Student: What is the target, and where does the binder sit on it?

The target is a bacterial PIN domain-containing protein, possibly just one domain of it: MIVYLDTSSLVKLYVEEAGSAAVKDIAQSATVIAASKIASAEARAAFVRKQREDGFPIKALRKVVEDLDRDWENYFIIEVTDGIIRTAGDIAEKYLLKGFDSIHIASAVNLKSKIRGEVYFSSADAKLNRAAGKEGIKVL

The starting design is a 92-residue minibinder: SNLPPEQMTRKQEHERYVKQVIRRALKKLRGYVKQLEKASSKEPKKVRDLAEKLIKEVKEFEKEYGGKMDKDESADLQDILKKFRKLAKANQ

Backbone model:
Amino acid sequence: MIVYLDTSSLVKLYVEEAGSAAVKDIAQSATVIAASKIASAEARAAFVRKQREDGFPIKALRKVVEDLDRDWENYFIIEVTDGIIRTAGDIAEKYLLKGFDSIHIASAVNLKSKIRGEVYFSSADAKLNRAAGKEGIKVL
Amino acid sequence: SNLPPEQMTRKQEHERYVKQVIRRALKKLRGYVKQLEKASSKEPKKVRDLAEKLIKEVKEFEKEYGGKMDKDESADLQDILKKFRKLAKANQ
């Protein structure tokens, strides 16, 4: 299985929250884990918000960032090209998505167009899951 | 083909992406072989359960991408599959 994780799913691999067990099982069984390059910045922002909300120590935040950085070289990272940005603009208009959300859908669409076989999409956001499904991507 | 990147056909771009998918998959699966071999004596049930899932993934990946692999890539995948099968029996 080739699975694209948006940032909401990616974060669940590193911080415990609702749905983490399911996403960890997906990641362990997947042959390829794909993500957008923007997920690096989005995930770090999400870790800081989670730390502030939950009050866990600064050392725990640093550990989570280090774990993501170590794993990053093993993910299939999709670059944010001009073509993806143009597609994201169309996606944002079509599905009324925020800019970074539309980049995730555009990136998954781009990956699907360039490989043979199914691409699976994992997100905690129902709006993104509906958009991915309407683009012909299998939703987990 | 040896075309410049800005002049590559969609077929050549697709083939490049497929090779990257195969390369990433083999790297990930080989990493799991090493991790499971290290954990086998201490966590045999967990190793068995994950190895069984990975056998299914390898078989599905071979069905989808086996025709796009070169001889060395095909041999590597078969060796990985053999090692996961051995690890799935680690409880004996």

Tutor: Two binder helices lie across a site that includes the target's Ala27 to Ile33, Glu73 to Phe76, and the helix end around Lys114. All structures and binding effects here are predicted by computation, not measured in a laboratory.

Student: What does the first trial, Ser41Gly, do?

Tutor: The binder's Ser41 sits in a loop and makes no lasting contact with the target. The substitution is predicted to strengthen binding greatly, and it becomes the running best. Glycine makes no lasting contact either, but elsewhere the first helix gains contacts with the target's Val32, Asn74 and Asn110, while the second loses some. A more flexible loop may let the helices settle differently.

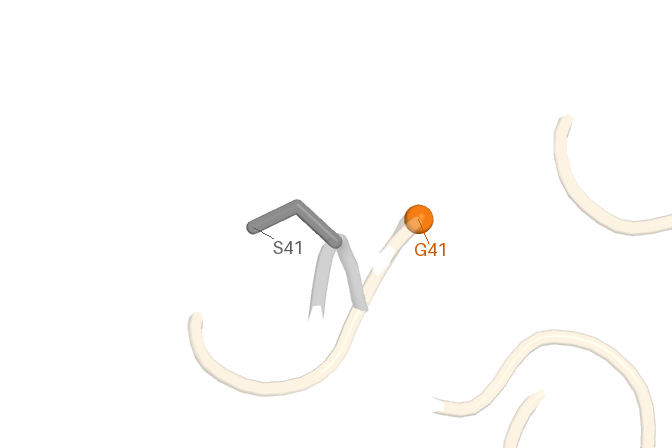
Ser41Gly, with no target residue near enough to draw; close-ups show old side chains gray, new ones orange and target residues blue. Only one of the repeated predictions is pictured each time, with dashes for its possible hydrogen bonds; the description keeps to bonds found in a majority of the models.

Student: What about Arg24Glu, in the first helix?

Tutor: Arg24 lies against the target's Val32, Tyr75 and Phe76 and hydrogen-bonds to the backbone of Glu73 and Tyr75. With glutamate the design is less likely to bind, by the model. Only the Val32 contact remains, probably because a shorter, acidic side chain can neither donate those bonds nor cover the nonpolar surface well.

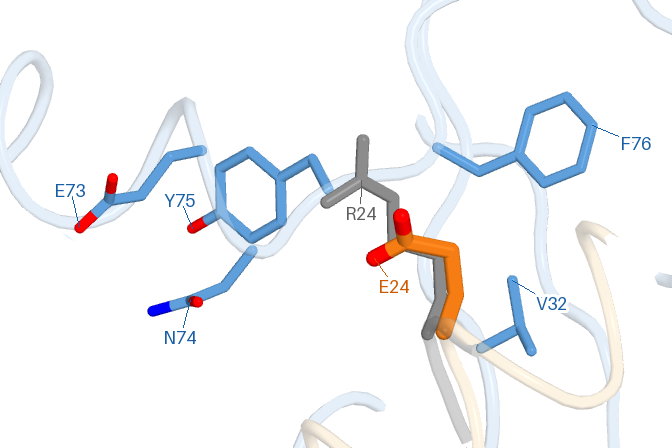
Arg24Glu beside the target's Val32 and Glu73 to Phe76.

Student: And Tyr17Phe, on the same helix?

Tutor: Tyr17 nestles among the target's Phe76, Leu111, Lys114 and Ile115 and hydrogen-bonds to Asn110. Removing its hydroxyl is predicted to weaken binding. Phenylalanine keeps the packing and loses the bond, though one substitution cannot establish that as the cause.

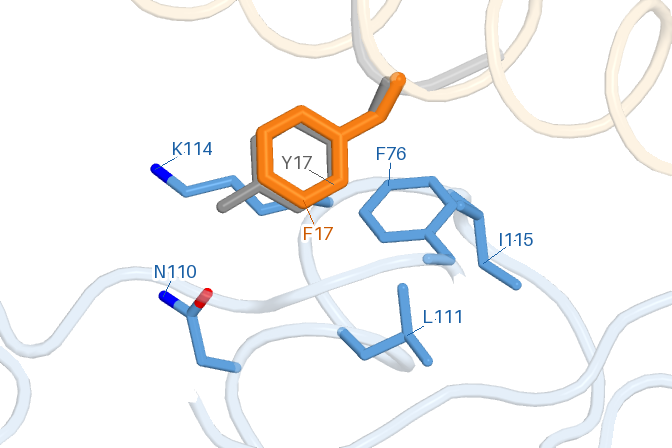
Tyr17Phe among the target's Phe76, Asn110, Leu111, Lys114 and Ile115.

Student: How does Tyr17Arg compare?

Tutor: It replaces the same ring between the target's Phe76 and Ile115, and the design is far less likely to bind, by the model. No reliable placement of the binder emerges, so there are no new contacts to read. A positive charge plausibly fits poorly in a mostly nonpolar patch beside the target's Lys114.

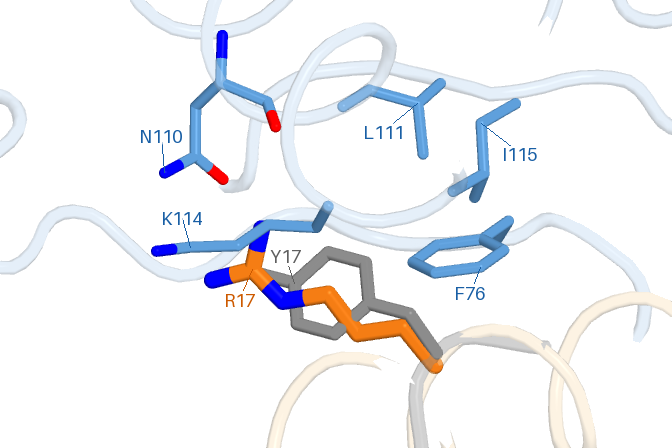
Tyr17Arg laid onto the earlier design's pose, near the target's Phe76, Lys114 and Ile115.

Student: What happens with Arg24Leu?

Tutor: Here again arginine starts with its packing around the target's Phe76 and its backbone bonds to Glu73 and Tyr75. Leucine is predicted to strengthen binding, and it joins Gly41 in the running best. It rests against the target's Asn74 and Phe76, suggesting that nonpolar coverage here can outweigh those hydrogen bonds.

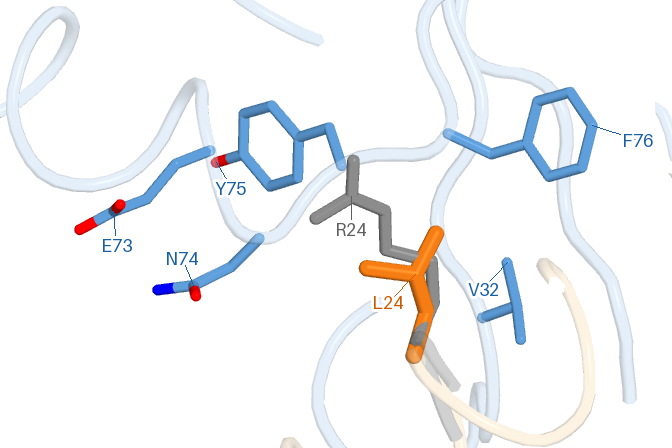
Arg24Leu with the target's Val32, Asn74 and Phe76.

Student: And Lys27Leu, one turn along?

Tutor: Lys27 hydrogen-bonds to the target's Asn74. Predicted binding weakens sharply with this substitution. Leucine touches the target's Phe76 instead, and the binder sits differently, so the lysine's polar contact may help hold the helix in register.

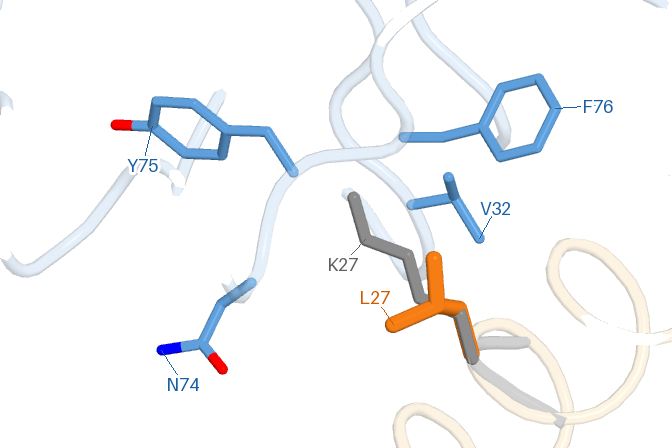
Lys27Leu, with the old binder laid onto the new pose, near the target's Asn74 and Phe76.

Student: What does Leu24Ala do?

Tutor: Leu24 covers the target's Asn74 and Phe76. Trimming it leaves the design much less likely to bind, by the model. Alanine touches only the target's Val32, while the binder's Lys27 loses its bond to Asn74 and its Ala25 leaves the target's Thr31. This position seems to need nonpolar bulk that a methyl group cannot supply.

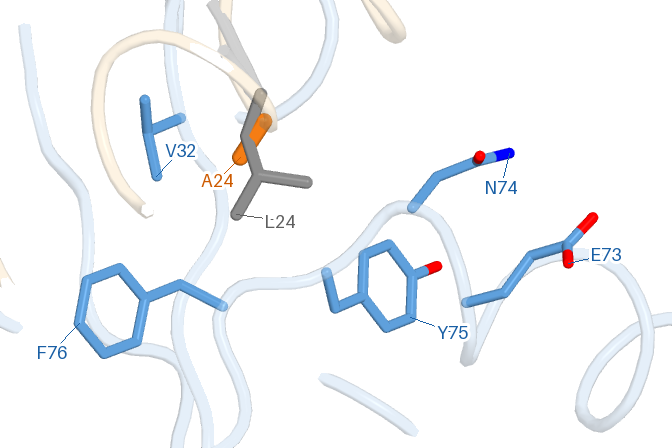
Leu24Ala beside the target's Val32, Asn74 and Phe76.

Student: And Tyr17Ala?

Tutor: Tyr17 still spans the target's patch from Phe76 to Ile115 and bonds to Asn110. With alanine, predicted binding is about unchanged, and the running best keeps tyrosine. Alanine touches only the target's Lys114, which loses its salt bridge to the binder's Glu13, while the binder's Leu24 gains the target's Val32. The contacts do not explain why alanine is tolerated when phenylalanine is not.

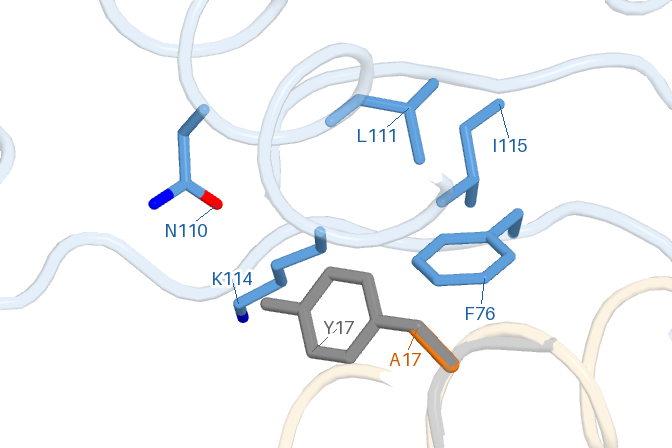
Tyr17Ala with the target's Phe76, Asn110 and Lys114.

Student: What about Glu57Asp, in the second helix?

Tutor: Glu57 leans on the target's Ser29 and hydrogen-bonds to the backbone of Met1. The variant is about as likely to bind as the running best, by the model. The shorter aspartate loses the bond and only grazes Ser29, suggesting that the bond contributes little.

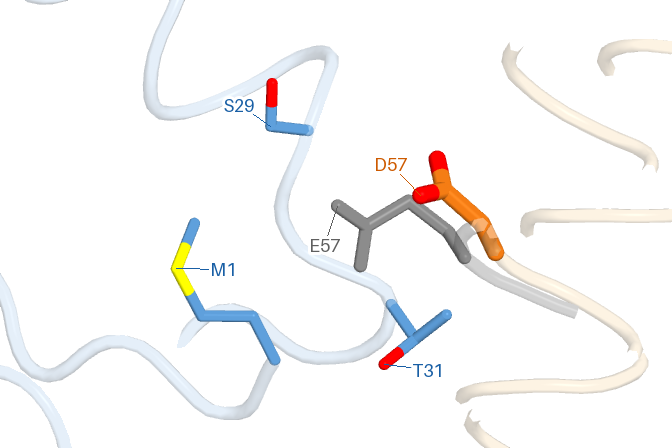
Glu57Asp near the target's Met1, Ser29 and Thr31.

Student: How does Glu64Met fare?

Tutor: Glu64, farther along that helix, just brushes the target's Gly117 and Glu118. Methionine is predicted to weaken binding. It lies against the target's Arg116 and Gly117 and makes a backbone hydrogen bond with Arg116, but the binder's His14 loses its packing on Ile115 and Arg116. The new contacts may displace more useful ones.

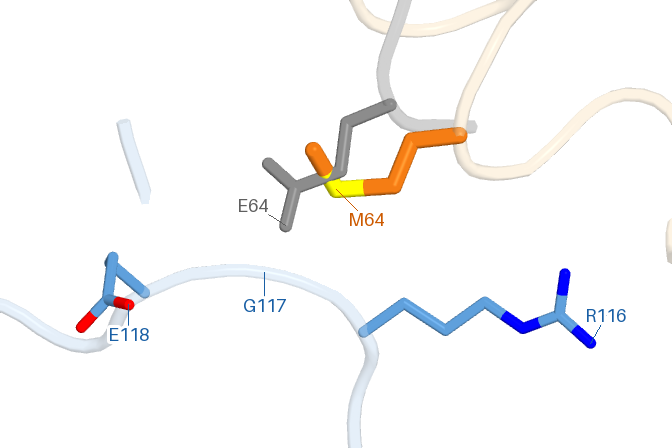
Glu64Met beside the target's Arg116, Gly117 and Glu118.

Student: And Leu50Ser?

Tutor: Leu50, also in the second helix, rests on the target's Gln28. With serine the design is far less likely to bind, by the model. Serine has no stable target contact, and the binder's Ala25, Lys28 and Tyr32 lose packing on the target's Thr31, Ile33 and Gln28. A small polar residue may give the binder's helices too little support.

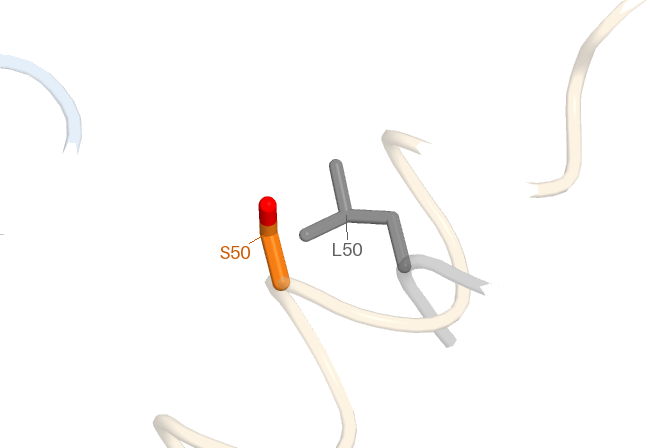
Leu50Ser, with the old binder laid onto the new pose and no target residue near enough to draw.

Student: What does Leu54Arg do, one turn away?

Tutor: Leu54 only skims the target's Gln28. The substitution makes little difference to predicted binding. Arginine and the binder's Tyr32 both gain hydrogen bonds to the Gln28 backbone, while the binder's Ala25, Lys28 and Leu50 lose packing contacts. The gains and losses may cancel.

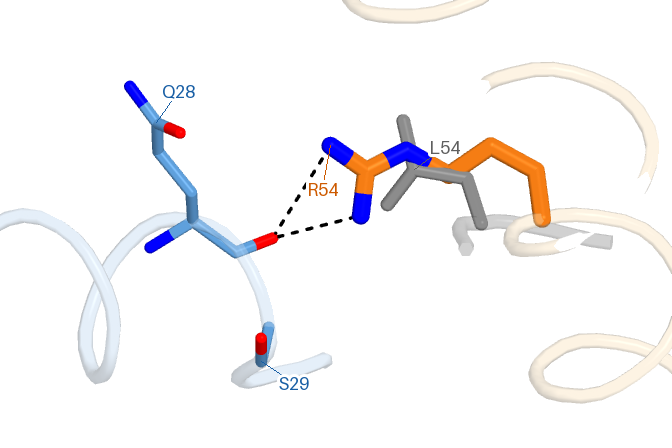
Leu54Arg next to the target's Gln28 and Ser29.

Student: And Leu50Phe?

Tutor: This again replaces the leucine on the target's Gln28. By the model, the design is about equally likely to bind. Phenylalanine keeps that contact, yet the same neighboring contacts disappear as with serine, so those losses alone cannot explain serine's result. Nonpolar bulk at position 50 looks like the better explanation.

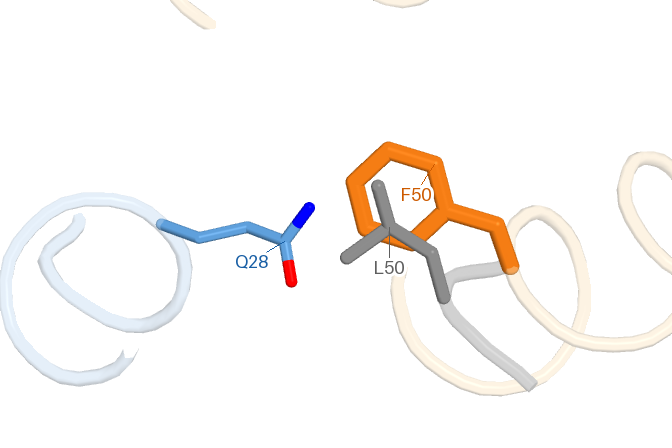
Leu50Phe beside the target's Gln28.

Student: What comes of Tyr17Leu?

Tutor: Tyrosine contacts the target's Phe76, Asn110, Leu111, Lys114 and Ile115. Leucine is predicted to leave binding much as it is. It retains only Phe76 and Lys114, so, as with alanine, neither the ring nor the Asn110 bond appears essential.

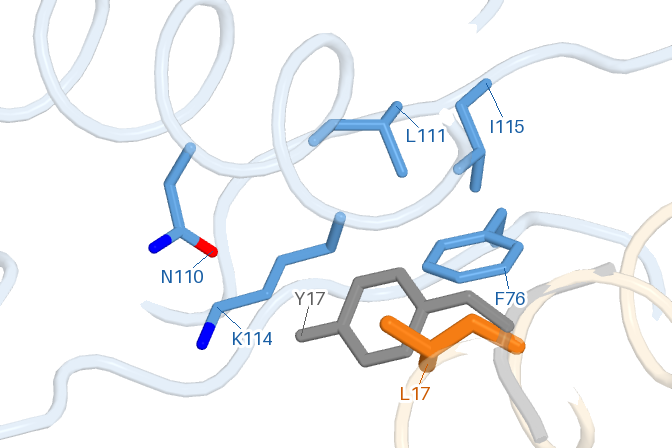
Tyr17Leu among the target's Phe76, Leu111, Lys114 and Ile115.

Student: And Glu57Gly?

Tutor: That removes the side chain reaching the target's Met1 and Ser29. Predicted binding stays about level. Glycine makes only a glancing contact with the target's Thr31, which again suggests that glutamate's contacts are dispensable.

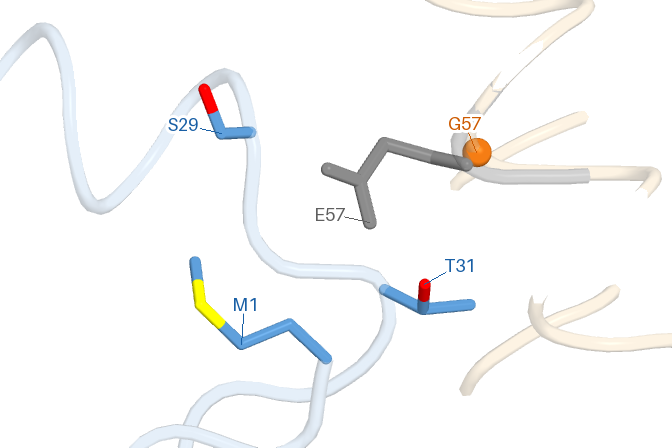
Glu57Gly near the target's Met1, Ser29 and Thr31.

Student: What about Gln20Lys, in the first helix?

Tutor: Gln20 lies against the target's Phe76. With lysine the design is roughly as likely to bind, by the model. The contact persists, probably because either side chain can lay its methylene groups against the ring.

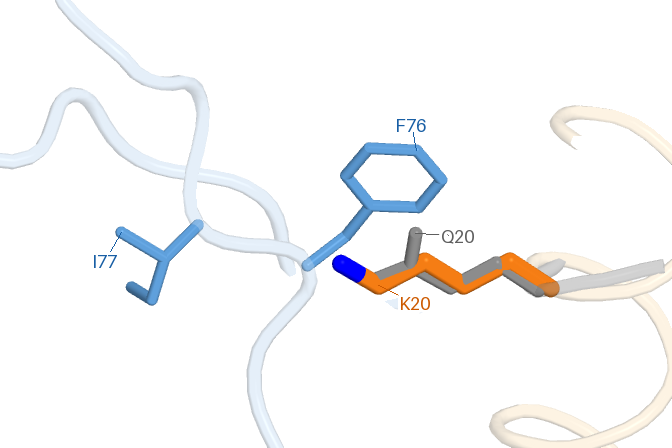
Gln20Lys beside the target's Phe76 and Ile77.

Student: How does Glu57His do?

Tutor: The running best still has glutamate touching the target's Ser29 and bonded to Met1. Histidine brings no clear change in predicted binding. It keeps the Ser29 contact without the bond, and the binder's Lys53 loses its packing on Ser29. This polar exchange seems to offer no net benefit.

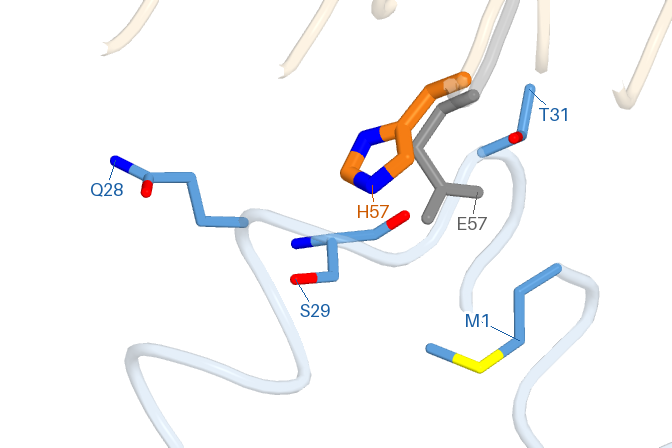
Glu57His with the target's Met1, Gln28, Ser29 and Thr31.

Student: And Glu57Ile?

Tutor: The starting contacts are the same, the target's Met1 and Ser29. With isoleucine the design is more likely to bind, by the model, and it becomes the running best. Isoleucine sits against Ser29 without the Met1 bond, and the binder's Lys28 leaves the target's Ile33. A branched nonpolar side chain may fit this spot better, though the contacts alone do not explain the gain.

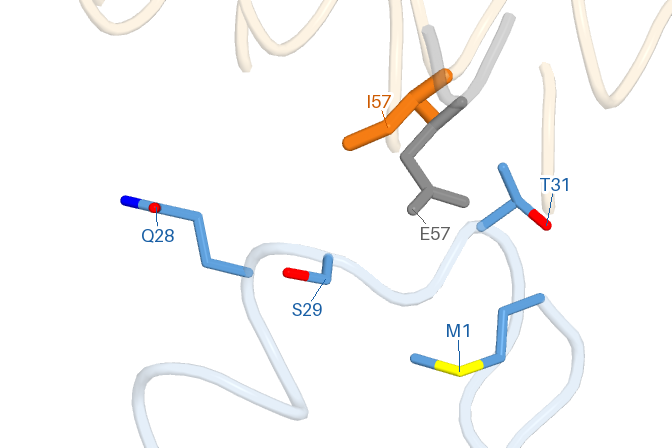
Glu57Ile with the target's Met1, Gln28, Ser29 and Thr31.

Student: What does Tyr17Trp do?

Tutor: Tyr17 bonds to the target's Asn110 amid Phe76, Leu111, Lys114 and Ile115. Predicted binding is about the same with tryptophan, so tyrosine stays. The larger ring loses the bond, keeps the packing and reaches the target's Ile78, while the binder's Val18 meets Ile115. Extra contact here apparently brings no net advantage.

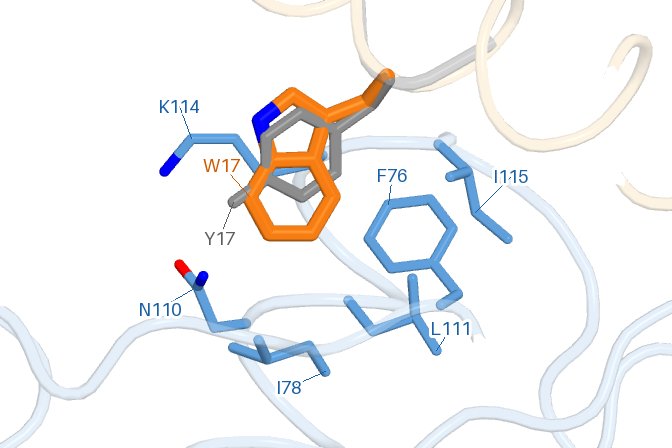
Tyr17Trp among the target's Phe76, Ile78, Asn110, Lys114 and Ile115.

Student: Which design is best overall?

Tutor: The one carrying Ser41Gly, Arg24Leu and Glu57Ile. By the model, it is far more likely to bind than the start, and its interface is predicted with confidence.

Its sequence is: SNLPPEQMTRKQEHERYVKQVIRLALKKLRGYVKQLEKASGKEPKKVRDLAEKLIKIVKEFEKEYGGKMDKDESADLQDILKKFRKLAKANQ

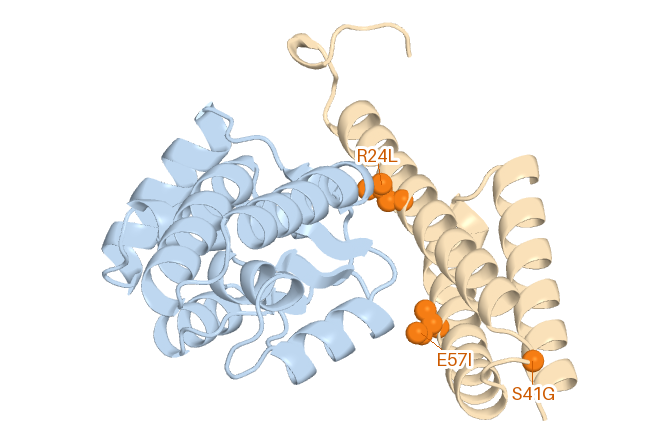
The final complex, with the target pale blue, the binder pale orange and side chains that differ from the start as orange spheres.

Student: So what does this target want from a binder?

Tutor: The predictions favor a first helix that covers the target's Phe76, with leucine at binder position 24 and Lys27 bonding to the target's Asn74. On the second helix they favor a large nonpolar residue at 50, by the target's Gln28, and isoleucine at 57, by its Ser29. Glycine is favored at loop position 41, away from the interface. The binder's Glu13, His14, Lys28 and Lys53 add polar contacts, though no trial substitutes them.

Binder position 17 accepts tyrosine, tryptophan, leucine or alanine, while 20 tolerates lysine and 54 arginine. The predictions disfavor arginine or phenylalanine at 17, glutamate or alanine at 24, leucine at 27, serine at 50 and methionine at 64.